# Reshaping a nanobody interface against ferredoxin

The starting design is a 124-residue nanobody that sits against helices and neighbouring loops of a ferredoxin from Nitrososphaerota.

Target sequence: MGRKTKNVSPEPKKNHQNSQSKAFDHNLSVDVDESLCIGCCSCEIIAPKVFTIDKLKMINPKSHVHNQYGASYEKIMDAAETCPTKAIQVGERKSGKKIFPR

Starting design: QVQLQESGGGLVQAGGSLRLSCAASEHTDNLIFMGWFRQAPGKEREFVAAIIRIINKAYYADSVKGRFTISRDNAKRTQYLQMSSLKPEDTAVYYCAAQELHVEPGGPYVYMYWGQGTQVTVSS

The two are predicted to dock like this:
């Protein structure tokens, strides 16, 4: 259940009405195809609690997912849509259904 | 080839406001984002705010959300950072930055442009 999530905050009953609660409740699986990633910073700008860029490589730095639950559905999709090579793959965690790229 | 020029920095008291401007030397159709980073003495450069061009949305570092607003004026090729409720922790050199996508037969790549920086100092 949510307690074992990589992000924390289940919630006390806290509420699902704020954007942070909704971000942690999604059913998404996010992955970066490193063969396509060209190291633009947009995913880290949009969703820094999900993606990080390997800044040690000056040529072909790669994005990595470090927390599947670090951002809202909206931010994850914004990052995926912004990626110029469509390297960010998004699916439904439970079903395996592909959401992005289409 | 694109040059970015910041302006609008200065000294302001805590709680005050400043508006930074960044002018681009030429029209930039292939931008992934344009935005602001900052660097305080002894610290690494950190992200502040940017507009992601393909989806036309603004994103902010958690430390500035609710206090800073980024906007742009395409006719003037200028982007603005309106800073309100300033704190001493906001003291830094603020850099305008843009990332351009280049598409060539050898494959796509990105290139990052930086301005020279403008000092913002917030006194307590």
């Amino acid at each position: 259940m949510g307690r074992k999530t990589k992000n924390v905050s289940p919630e006390p009953k806290k509420n699902h009405q704020n954007s942070q609660s909704k971000a942690f409740d999604h059913n998404l699986s996010v992955d970066v195809d490193e063969s396509l990633c060209i190291g633009c910073c947009s995913c880290e700008i949009i969703a820094p609690k999900v993606f990080t860029i390997d800044k040690l490589k000056m040529i072909n730095p790669k994005s990595h997912v470090h927390n599947q639950y670090g951002a809202s559905y909206e931010k994850i999709m914004d990052a995926a849509e912004t990626c110029p090579t469509k390297a960010i793959q998004v699916g439904e965690r439970k079903s395996g259904k592909k959401i992005f790229p289409r | 080839q694109v040059q970015l020029q910041e302006s609008g920095g200065g000294l302001v008291q805590a709680g005050g406001s400043l508006r930074l401007s960044c002018a681009a030397s030429e029209h930039t159709d292939n931008l992934i984002f344009m935005g602001w980073f900052r660097q305080a003495p002894g610290k690494e450069r950190e992200f502040v705010a940017a507009i992601i061009r393909i989806i036309n949305k603004a994103y902010y570092a958690d430390s500035v959300k609710g206090r800073f607003t980024i906007s742009r004026d395409n006719a003037k090729r200028t982007q603005y950072l309106q800073m309100s409720s300033l704190k001493p922790e906001d003291t830094a050199v603020y850099y305008c930055a843009a990332q351009e996508l280049h598409v060539e037969p050898g494959g796509p790549y990105v290139y990052m442009y930086w301005g020279q920086g403008t000092q913002v100092t917030v006194s307590s």

All structures and binding effects described here are computed, and none is measured. Residues are numbered sequentially along each chain, without an antibody numbering scheme.

The binder's F33 in CDR1, F47 in the framework, and I52 and Y59 in CDR2 cover a hydrophobic patch around target I45 and I46. CDR2 also meets the target's acidic E74 and D78, while CDR3 lies along target I38, C40, C41 and P84. This design is the first running best.

## 1. I54A

I54A scores about level with the start, which remains the running best. In CDR2, I54 rests on target T82, which alanine only grazes. Binder A50 and I52 gain contact with target I45, perhaps offsetting the loss. A large hydrophobic side chain seems dispensable here.

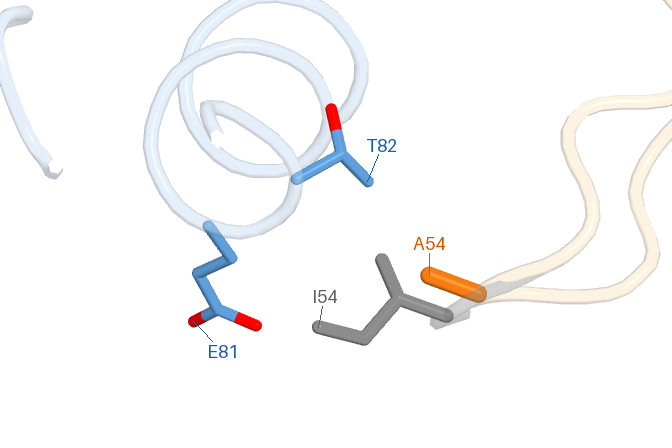
I54A beside target E81 and T82, with the old side chain gray, the new one orange and target residues blue. Here and below, any dashes link polar atoms that lie close in one sampled model; the description keeps to bonds found in a majority of the models.

## 2. Q99I

Q99I scores far below the running best. The CDR3 glutamine lies against target C40 and hydrogen-bonds to the backbone of C41; with isoleucine, the binder has no reliable placement. The likely problem is a branched hydrocarbon facing backbone that needs a polar partner.

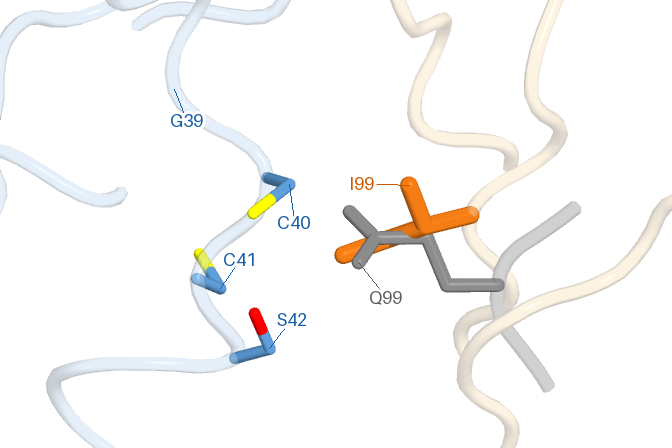
Q99I next to the target stretch from G39 to S42.

## 3. I55Y and Q99V

With I55Y and Q99V, the nanobody is far less likely to bind, by the model. I55 in CDR2 originally touches target D78, and the variant's contacts are uncertain. Valine cannot supply the side-chain hydrogen bond of Q99, but the bulky tyrosine may also contribute.

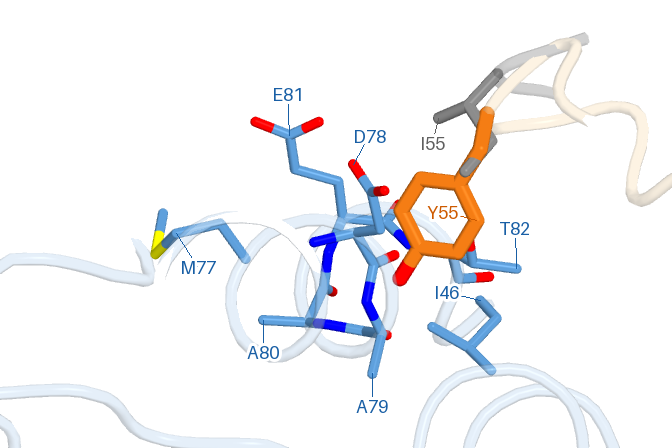
I55Y near target D78, E81 and T82, laid onto the earlier design's pose.

## 4. Y59N

The Y59N variant scores far below the running best. Tyrosine does two jobs, covering target I46 and hydrogen-bonding to D78. Asparagine yields no dependable pose, probably because it is too short and polar to span both partners.

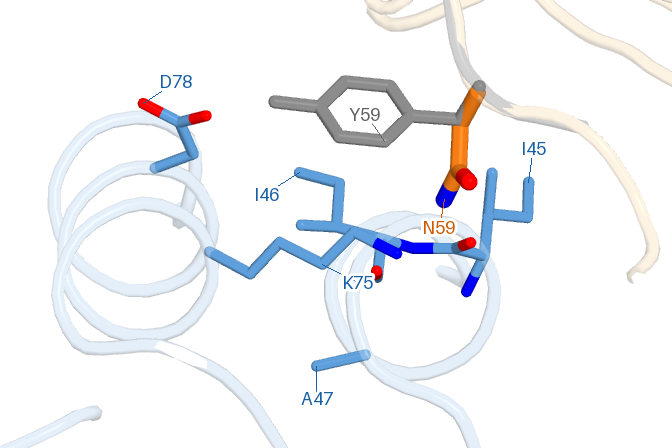
Y59N laid onto the earlier design's pose, near target I45, I46 and D78.

## 5. F33M, I52V and Y59F

Together, F33M, I52V and Y59F score far below the running best. Before the swaps, F33 contacts target C41 and I45, and I52 contacts target I46 and T82; afterwards, no clear arrangement emerges. The variant loses an aromatic ring, some aliphatic reach and the hydroxyl that bonds to target D78. Any of these could matter.

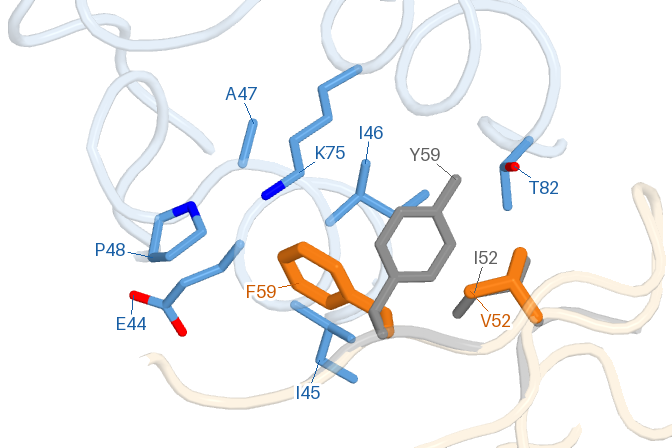
Y59F and I52V near target I45, I46 and T82, superimposed on the earlier pose.

## 6. I52L and K57N

I52L with K57N makes the design less likely to bind, by the model. Leucine keeps target I46 but trades T82 for S42 and I45. In CDR2, binder K57 forms salt bridges with target E74 and D78, whereas the shorter, neutral asparagine finds no lasting partner. Lost charge pairing is a plausible cause, although the swaps are not separated.

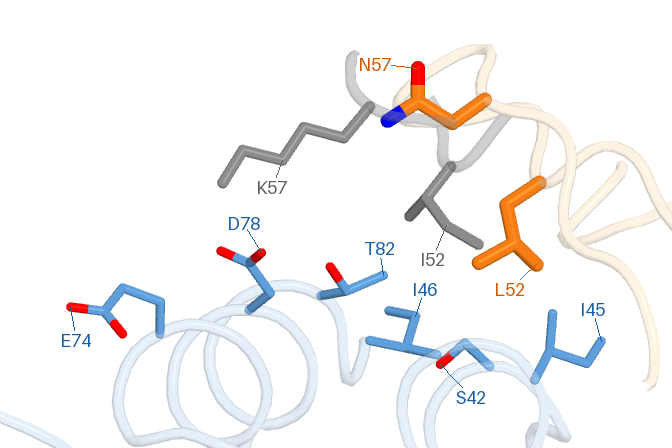
I52L and K57N with target I45, I46, E74, D78 and T82.

## 7. I32F, Y59L and Y109G

The variant carrying I32F, Y59L and Y109G scores far below the running best. Its position on the target is unresolved. Originally, I32 in CDR1 only brushes target C40, S42, T82 and P84, and Y109 in CDR3 just reaches target I38. Leucine cannot keep the bond from Y59 to target D78, though added bulk at 32 or a more flexible CDR3 could also hurt.

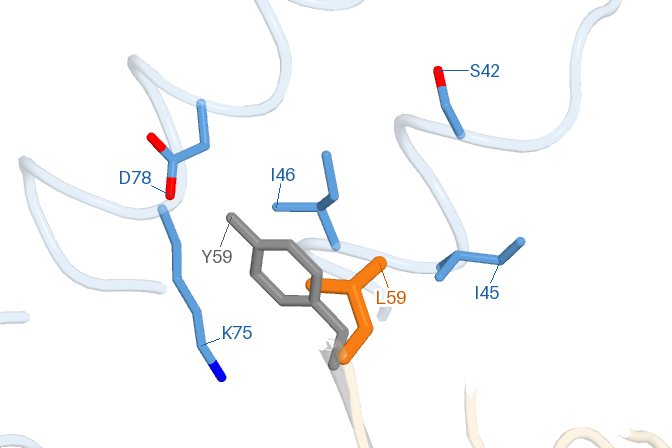
Y59L near target I45, I46 and D78, overlaid on the earlier pose.

## 8. K57Y

By the model, K57Y leaves the nanobody far less likely to bind. A neutral ring replaces the lysine that pairs with target E74 and D78, and no trustworthy pose remains. This single swap strengthens the inference that the acidic patch needs a positive partner.

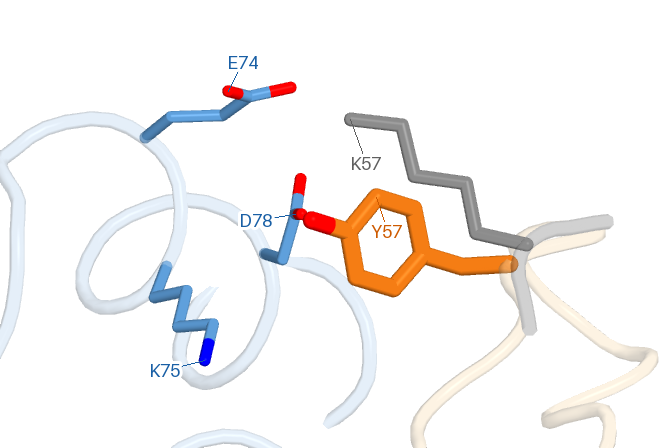
K57Y facing target E74, K75 and D78, laid onto the earlier pose.

## 9. Q99N

Q99N scores above the start and becomes the running best. The shorter amide gives up the hydrogen bond to target C41 and only skims C40, while binder I32 settles against target P84. That particular bond is evidently dispensable. A small polar residue may let neighbours seat better, but the contacts do not fully explain the gain.

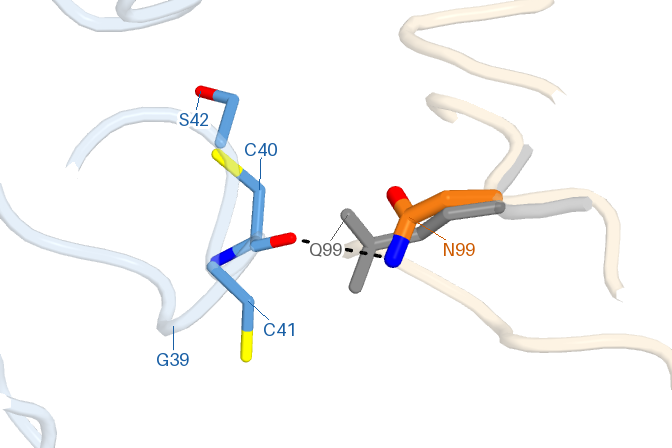
Q99N alongside target G39, C40, C41 and S42.

## 10. I32D

I32D scores far below the new running best. I32 now nestles against target C40 and P84, and with aspartate the complex is poorly defined. Placing a carboxylate on this largely nonpolar surface probably strips away its water without offering a partner in return.

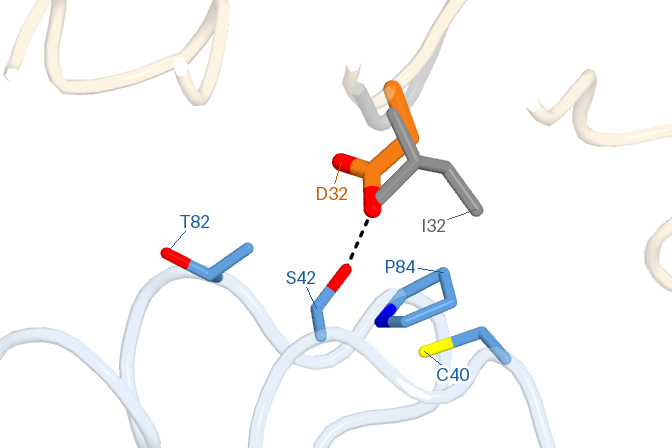
I32D among target C40, S42, T82 and P84.

## 11. F33L, Y59H and N99D

Combining F33L, Y59H and N99D makes binding far less likely, by the model. In the running best, F33 and Y59 cover target I45, Y59 also meets target I46 and D78, and N99 lightly touches target C40. The variant cannot be placed reliably. Smaller side chains may uncover the hydrophobic patch, but the effect of the new charge cannot be separated out.

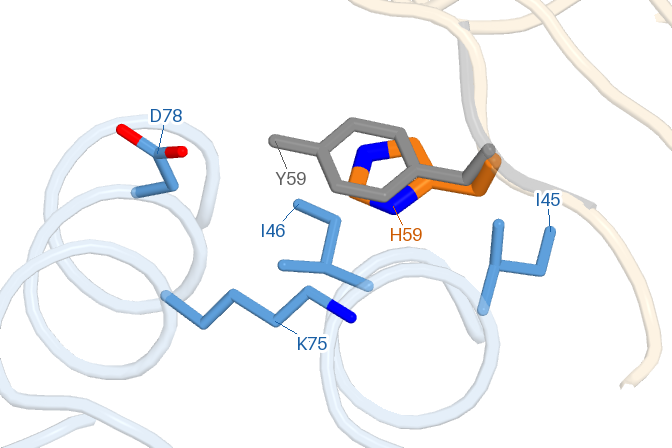
Y59H superimposed on the earlier pose, with target I45, I46, K75 and D78.

## 12. N99F

N99F scores far below the running best. Asparagine makes only glancing contact with target C40, yet a larger residue brings no convincing pose. As with isoleucine, a nonpolar group appears ill suited to this stretch of target backbone.

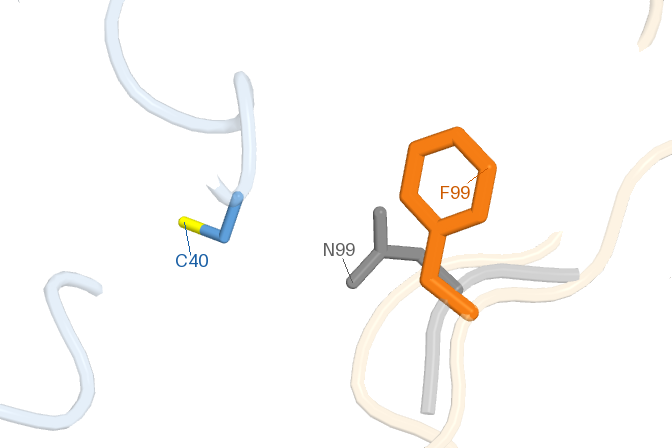
N99F beside target C40.

## 13. F33Y and I54K

With F33Y and I54K, the design is more likely to bind, by the model, and both swaps join N99 in the running best. Y33 keeps the ring on target I45 and adds contact with S42. K54 exchanges contact with target T82 for E81, hydrogen-bonding to its backbone. Both add a polar tip to a hydrocarbon body, which may suit the edge of the patch, but neither can be credited alone.

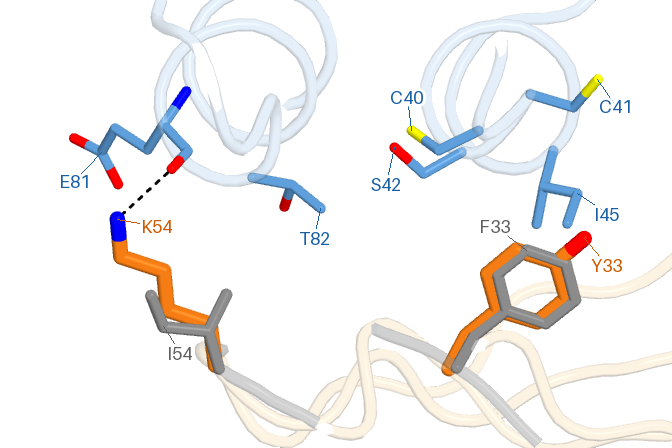
F33Y and I54K with target S42, I45, E81 and T82.

## 14. T28L, I55L and N99E

T28L, I55L and N99E together score above the running best, and all three are carried forward. Position 28 in CDR1 has no persistent target contact before or after, and L55 rests on target D78 as isoleucine does.

N99, by this stage, hydrogen-bonds to the backbone of target C40. E99 instead lies against C40, bonds to the C41 backbone and forms a salt bridge with target K55. The pose shifts, and binder Y33 gains contact with target C41. Glutamate's reach and charge offer the most visible explanation, though this variant does not isolate them.

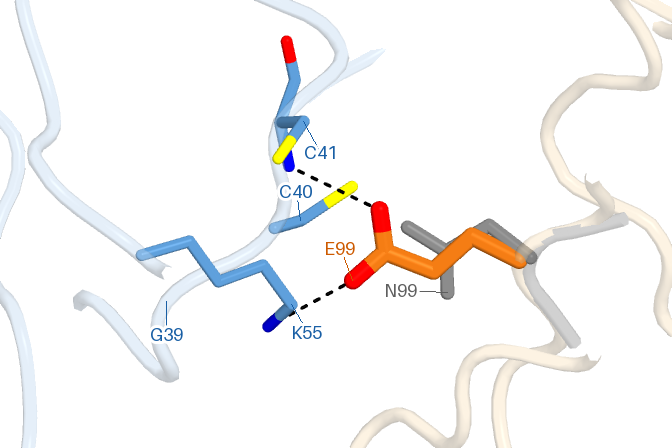
N99E with target G39, C40, C41 and K55.

## 15. E99L

E99L scores far below the running best. Leucine still touches target C40 but loses the C41 hydrogen bond and the K55 salt bridge. The binder shifts, loosening CDR1 contacts and bringing its K54 near the like-charged target K86. Packing alone appears insufficient at position 99.

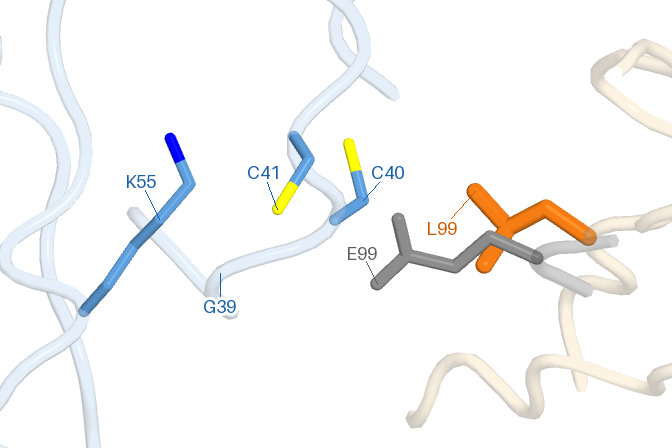
E99L near target G39, C40, C41 and K55.

## 16. I52M

The I52M variant is far less likely to bind, by the model. Isoleucine fits against target I46 and T82, whereas methionine gives no settled placement. Both are hydrophobic, so the compact, branched shape probably matters.

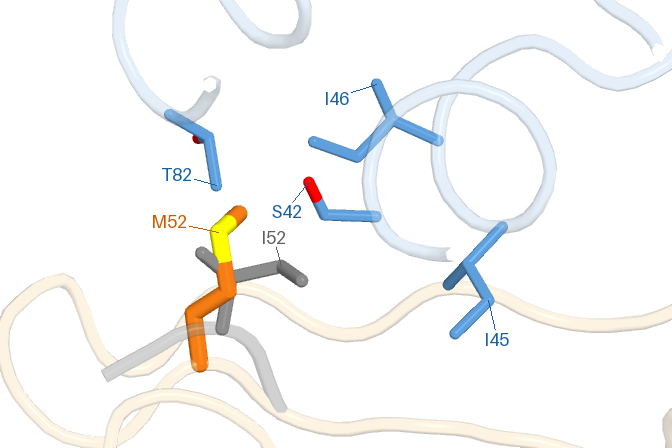
I52M overlaid on the earlier pose, near target S42, I45, I46 and T82.

## What this target wants from a binder

The overall best is variant 14, which carries T28L, F33Y, I54K, I55L and Q99E relative to the start. It scores far above the starting design, and its interface is predicted with confidence.

Final design: QVQLQESGGGLVQAGGSLRLSCAASEHLDNLIYMGWFRQAPGKEREFVAAIIRKLNKAYYADSVKGRFTISRDNAKRTQYLQMSSLKPEDTAVYYCAAEELHVEPGGPYVYMYWGQGTQVTVSS

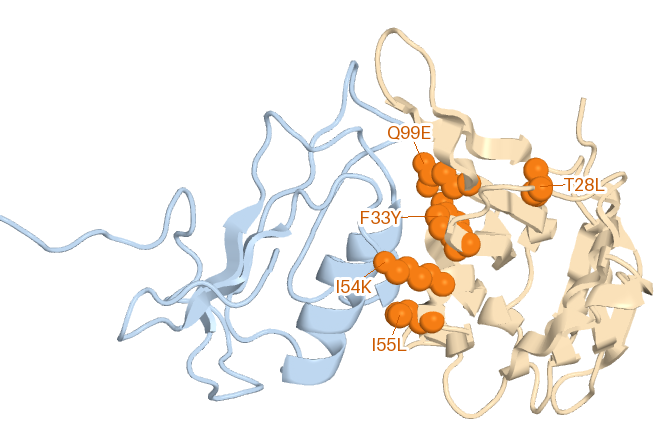
The final complex, with the target pale blue, the binder pale orange and side chains that differ from the start as orange spheres.

The predictions favor a closely fitted hydrophobic centre: aromatic binder residues at 33 and 47 over target I45, isoleucine at 52 against target I46 and T82, and tyrosine at 59 spanning target I46 and D78. Beside it, the binder's nonpolar I32, L101 and V110 cover target I38, C40 and P84.

Around this centre, they favor complementary polar groups. Binder K57 pairs with target E74 and D78. Position 99 does well with asparagine or glutamine, and the best design has a glutamate there that reaches both target backbone and target K55. Position 54 is more permissive, accepting alanine or lysine. The framework adds modelled salt bridges, from binder E44 to target K57 and binder D62 to target K49, which no swap tests.

The predictions argue against hydrophobic residues at binder position 99, aspartate at 32, methionine at 52 and loss of the positive charge at 57. Every variant that replaces Y59 also scores far lower, although only asparagine is tested alone, so they favor keeping that tyrosine.